Side-chain choices in a minibinder for a PE domain-containing protein

The target is a PE domain-containing protein from Thermomonosporaceae: MSDYRIQAQSMRTAASELERAGERLAEQWKAMLAAVQGMGEPWGSDDIGMLIGMSYKAIEAQADESLTGVAEELGAMAEGLRRAADNHQKAEEKNIKAVSTVYRNG

The starting design is a minibinder of 93 residues: LLEVLKALLRMAQEAKNPDPKVIAKLKDAIDFYAEAGKVDSNKDPGLQLTKALKALGQAGLIHGGHGDSVEYKDTLNNLIDNAIDTIKATASD

Modelled complex:
Amino acid sequence: MSDYRIQAQSMRTAASELERAGERLAEQWKAMLAAVQGMGEPWGSDDIGMLIGMSYKAIEAQADESLTGVAEELGAMAEGLRRAADNHQKAEEKNIKAVSTVYRNG
Amino acid sequence: LLEVLKALLRMAQEAKNPDPKVIAKLKDAIDFYAEAGKVDSNKDPGLQLTKALKALGQAGLIHGGHGDSVEYKDTLNNLIDNAIDTIKATASD
Repeated sequence: MSDYRIQAQSMRTAASELERAGERLAEQWKAMLAAVQGMGEPWGSDDIGMLIGMSYKAIEAQADESLTGVAEELGAMAEGLRRAADNHQKAEEKNIKAVSTVYRNG
Repeated sequence: LLEVLKALLRMAQEAKNPDPKVIAKLKDAIDFYAEAGKVDSNKDPGLQLTKALKALGQAGLIHGGHGDSVEYKDTLNNLIDNAIDTIKATASD
């Protein structure tokens, strides 16, 4: 396999890893939220416990918004990498026709 | 919300039987949350908010009488630590 085919595949692999990282982040975050909700309200029913619970939910919502944005950015980066890999592959297809001018065999 | 967390810390410190573990975790949560709110910070606010959640959740488990519960402790720590590890891995990519 030539170096520039490996480079295009590496870019696609990196894009897939970014996309899976974003999906894994969203899934792990949702799983954590569900598991904590499944614990019920373990904070206690006194004033301190209720404030902990309310504060936890407020921070949870802020983190959810922030982490959703990170997942969206990862998706955009993955799309950009796929676009770059496609453009690189198209350029390499042209270079395959002119193999003698490229130092990579590909 | 930061003011609510500070009020919560004061309530825990002034409680009839203050729990230094709860107080320590509330302090950690305040620090992480304050860091996430800094406008000029280059830090990932989602990571800092998640660290604040972990500390606050630990404080809540201890306060609610579940600090010695392996089931609650393992659930909270493992799930939030997995989320933190995922966030860190994502940030390094």

The site is mostly helical and largely nonpolar. The binder's third helix lies along target W29, I52, Y56 and I59, its first helix covers target I48 and L51, and its fourth meets target L25, M32 and M39. A target loop adds P42, W43 and D46. All structures and outcomes described here are computed predictions, not laboratory measurements. Each round is compared with the baseline, the best design so far.

Round 1 makes L5→F in the binder's first helix, and predicted binding is about the same. The leucine only grazes target S55 and I59. Phenylalanine rests against I59, but binder L1 loses target S55, so one contact may simply replace another. The mutation is not kept.

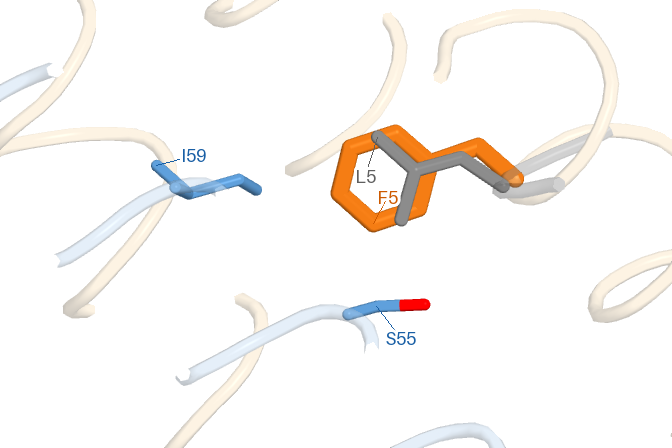
Binder L5→F near target S55 and I59, with the old side chain gray, the new one orange and target residues blue. Dashes in these pictures mark polar contacts in a single prediction; the text goes by what most predictions agree on, which may be fewer bonds.

Round 2 tries L53→K in the third helix, which is predicted to impair binding. The leucine sits among target W29, Y56, I59 and E60, whereas the lysine variant cannot be placed reliably. Burying a charge among aromatic and aliphatic groups probably costs more than nearby E60 could repay. Leucine stays.

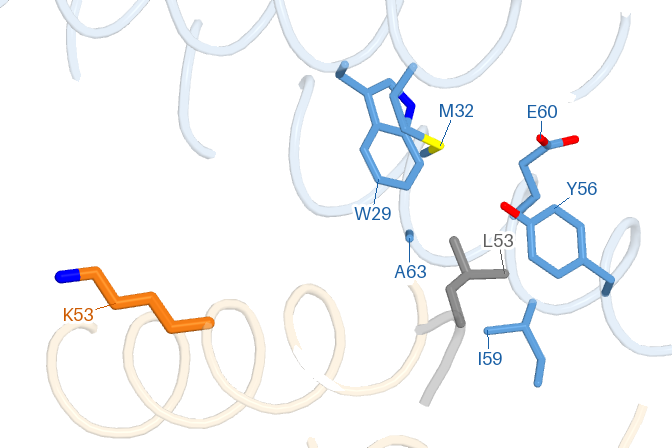
L53→K laid onto the baseline pose, with target W29, Y56, I59 and E60.

In round 3, L53→F gives a design that is expected to be a weaker binder. No dependable pose emerges here either. Phenylalanine is nonpolar, so the difficulty may be shape: its broad, rigid ring may not fit where leucine does, between target W29, Y56 and I59. The baseline is unchanged.

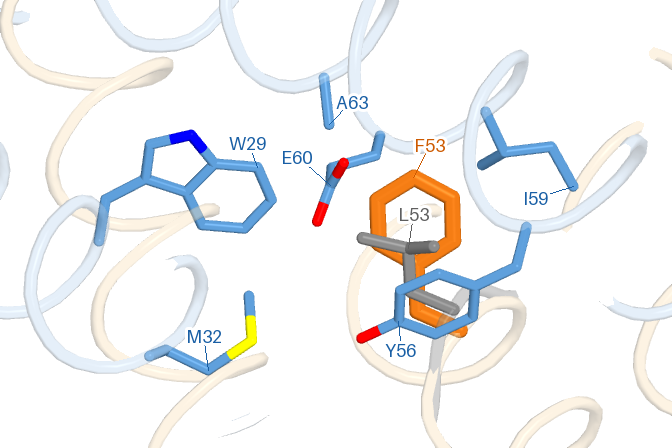
L53→F superimposed on the baseline pose, among target W29, Y56 and I59.

Round 4 combines L53→E and A59→G in the third helix, and the calculation strongly disfavors the pair. The model gives no trustworthy arrangement. Glutamate would bring charge into the leucine's nonpolar surroundings, beside the like charge of target E60. Glycine removes a methyl group that brushes target I52 and may loosen the helix. Their effects cannot be separated, and both are dropped.

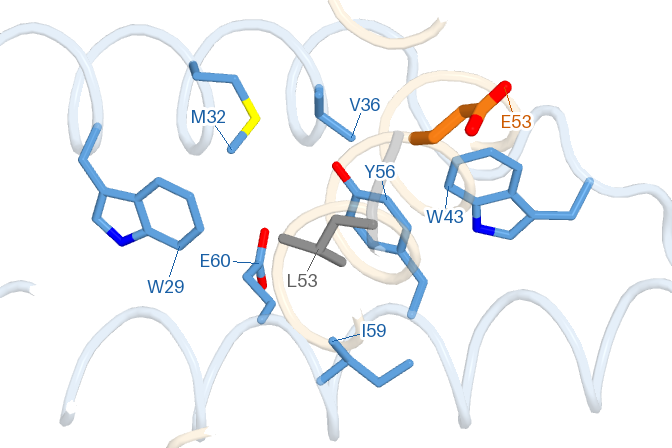
L53→E laid onto the baseline pose, with target W29, M32, Y56 and E60.

Round 5 places V22→I in the second helix, with little change in predicted binding. Neither side chain makes lasting contact with the target. Binder M11 loses target D47 and binder I87 loses target L25, apparently at little cost. Valine is retained.

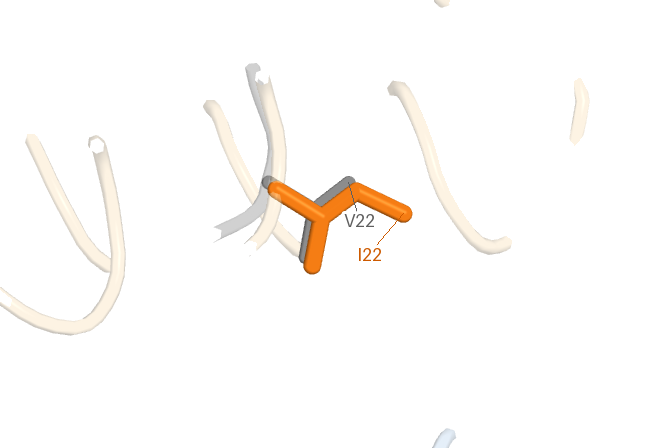
V22→I, with no target residue close enough to be drawn.

Round 6 makes L1→F at the binder's N-terminus, and the calculation has no clear preference. The ring covers target S55, A58 and I59 just as leucine does. Binder L61, I80 and T86 lose their respective contacts with target W43, M32 and R24. The baseline stands.

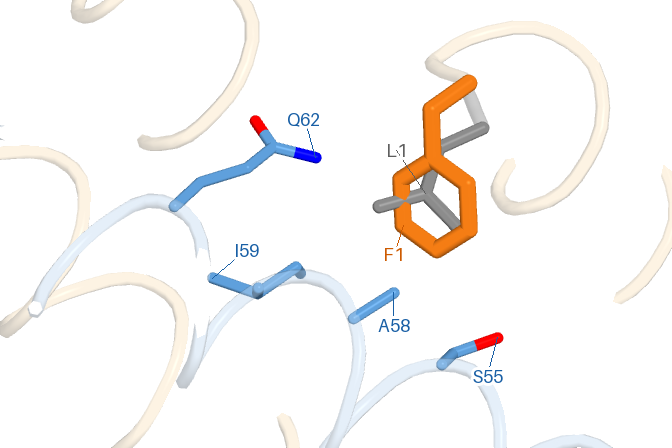
L1→F beside target S55, A58, I59 and Q62.

With A59→M in round 7, the design is much less likely to bind, by the model. The alanine, on the third helix, just reaches target I52, and the methionine variant has no reliable pose. A light contact need not mean spare room, and the longer side chain may force the helices apart. Alanine stays.

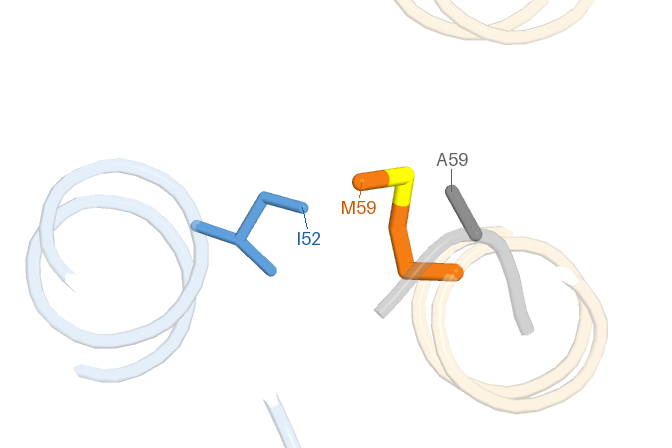
A59→M superimposed on the baseline pose, next to target I52.

Round 8 pairs P45→R with G46→L near the start of the third helix, and together they are predicted to boost binding greatly. Binder position 45 only skims target S66, whether proline or arginine. Binder G46 makes a backbone hydrogen bond to S66, whereas L46 nestles against target W29, A63, S66 and L67. Binder N42 now touches target G69 and hydrogen-bonds to target E73, while binder I87 loses target L67.

Leucine plausibly fills a nonpolar space that glycine leaves empty, and replacing proline and glycine may also reshape or steady the helix. Because the mutations arrive together, neither can claim the gain alone. Both enter the baseline.

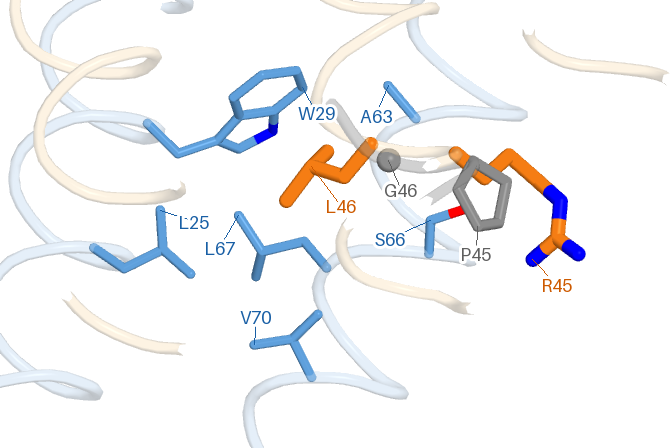
P45→R and G46→L with target W29, A63, S66 and L67.

Round 9 tests L49→F in the third helix, and the design is about as likely to bind as before, by the model. Both residues lie against target I59, Q62 and A63, so the ring seems to fit without adding much. Binder L61 gains target M39, and binder L79 loses target A31. The mutation is set aside.

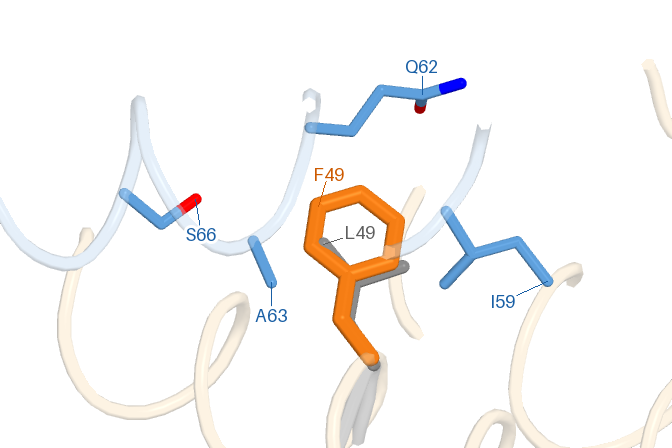
L49→F against target I59, Q62, A63 and S66.

Round 10 brings A83→F to the fourth helix and is predicted to improve binding. Alanine scarcely reaches target L25 and Q28, while phenylalanine presses against both and extends to target W29 and L67. Binder T75 gains target A35, and binder T86 gains target Q28. In exchange, binder L46 and T50 give up target W29, and binder H63 loses target I52. The ring's coverage of a mostly hydrophobic patch probably outweighs those losses. F83 joins the baseline.

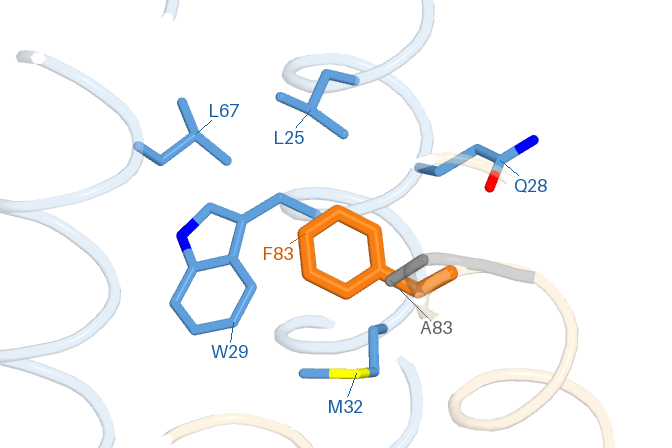
A83→F among target L25, Q28, W29, M32 and L67.

Round 11 makes L46→K in the third helix, and the result is expected to be a far weaker binder. The baseline leucine touches target A63 and L67, and with lysine the model finds no convincing pose. Those nonpolar side chains offer nothing to compensate a buried charge, which is the likely problem. Leucine is retained.

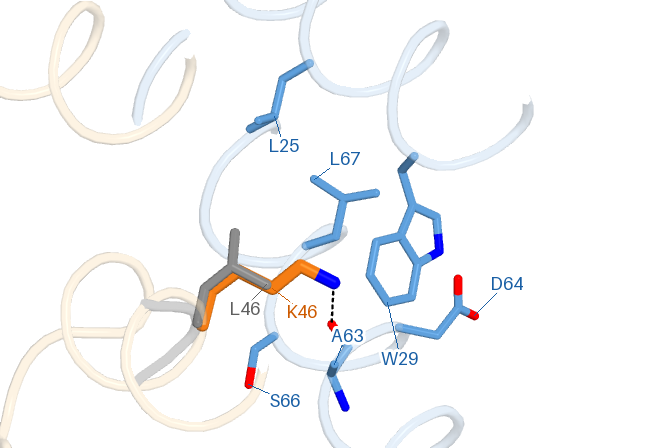
L46→K near target W29, A63, D64, S66 and L67.

In round 12, L1→M at the N-terminus is favored by the calculation. Leucine contacts target S55, A58 and I59, and methionine keeps only S55 and I59. Its flexible, unbranched chain may settle more comfortably, but the contacts do not explain the gain. M1 is carried forward.

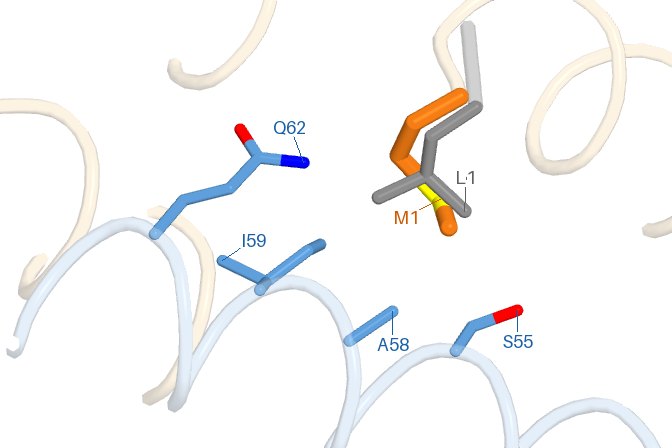
L1→M beside target S55, A58, I59 and Q62.

Round 13 puts G60→I in the third helix, which is predicted to diminish binding. Glycine is only marginally in touch with target P42, W43 and I52, while isoleucine meets all of them and target Y56. Binder L46 regains target S66, and binder H63 regains target I52 and hydrogen-bonds to the backbone of target G49. However, binder L56 loses target I52 and binder L61 loses target W43. The branched side chain may displace neighbors that already fit well, so added contact need not help. Glycine stays.

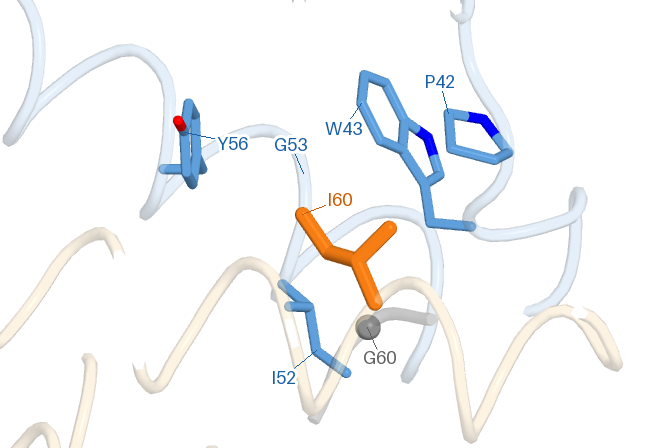
G60→I with target P42, W43, I52, G53 and Y56.

Round 14 tries L5→G in the first helix, and predicted binding hardly moves. The leucine's faint contacts with target S55 and I59 disappear. Since phenylalanine is also neutral here, this side chain seems to contribute little. The baseline keeps leucine.

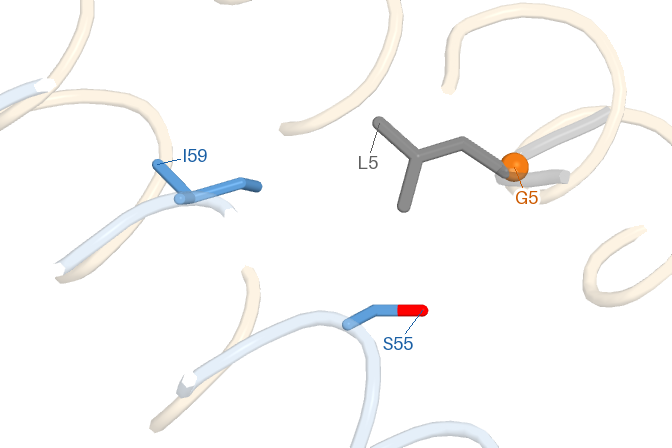
L5→G near target S55 and I59.

In round 15, I80→V in the fourth helix is neither favored nor disfavored by the calculation. Valine still reaches target M32, suggesting that isoleucine's extra carbon is dispensable. The mutation is not carried forward.

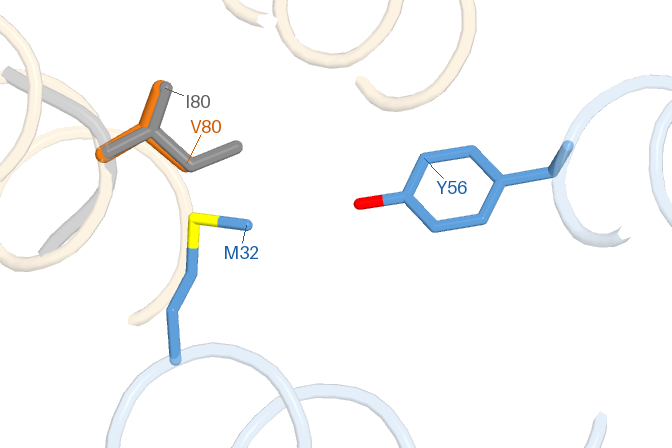
I80→V with target M32 and Y56.

Round 16 makes Y72→L, also in the fourth helix, and the design is expected to bind about equally well. Either residue leans on target M39, so that contact apparently needs no aromatic ring. Binder H63 gains target I52 as binder T75 loses target A35. Tyrosine remains.

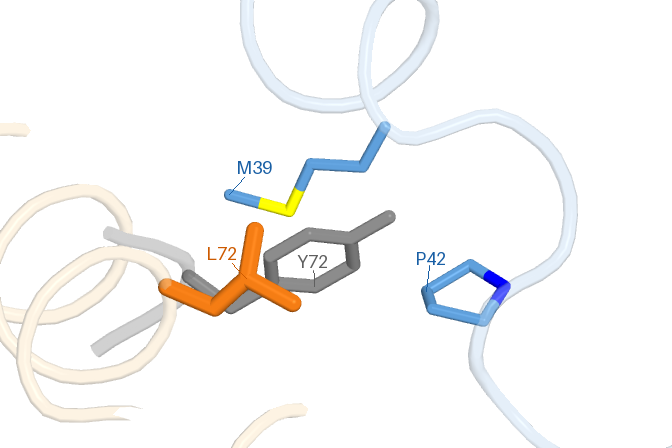
Y72→L beside target M39 and P42.

Round 17 introduces H63→N in the third helix, leaving predicted binding essentially unchanged. Histidine lies against target D46 and I48 and hydrogen-bonds to D46. Asparagine keeps that bond and the I48 contact, and adds a hydrogen bond to the backbone of target W43, as does the backbone of binder G64. The new bonds may do little more than replace bonds to water. Histidine stays.

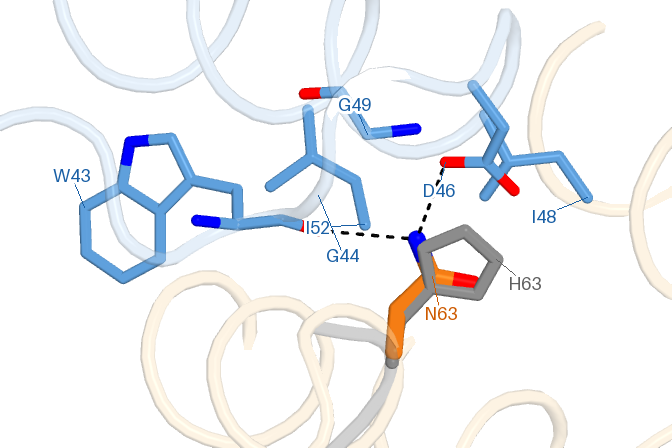
H63→N among target W43, G44, D46 and I48.

The best design overall is the baseline from round 12, which carries L1→M, P45→R, G46→L and A83→F and is expected to be a much stronger binder than the start. Its sequence is: MLEVLKALLRMAQEAKNPDPKVIAKLKDAIDFYAEAGKVDSNKDRLLQLTKALKALGQAGLIHGGHGDSVEYKDTLNNLIDNFIDTIKATASD

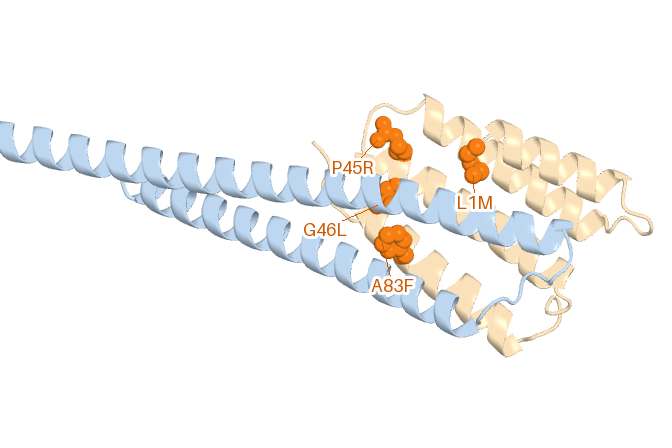
The whole final complex, with the target pale blue, the binder pale orange and the side chains that differ from the start as orange spheres.

For this target, the predictions favor a well-fitted nonpolar face built around the binder's third helix. Binder L46 covers target A63 and L67, binder L53 sits among target W29, Y56 and I59, and binder L49 and L56 continue the stripe. Leucine is the preferred residue of those tried at 46 and 53, although the gain with L46 is seen only alongside R45. On the flanks, the calculation prefers phenylalanine at binder position 83, reaching target L25, W29 and L67, and methionine at position 1, against target S55 and I59. Modelled hydrogen bonds link binder Y33, N42, H63 and T86 to target Q62, E73, D46 and Q28, respectively.

The predictions argue against lysine at binder position 46 and against charge or a bulky ring at 53. They also favor keeping 59 and 60 small, as alanine and glycine, where the helix passes target I52 and the loop bearing P42 and W43. The substitutions tried at binder positions 5, 22, 49, 63, 72 and 80 are tolerated, but none brings a predicted advantage.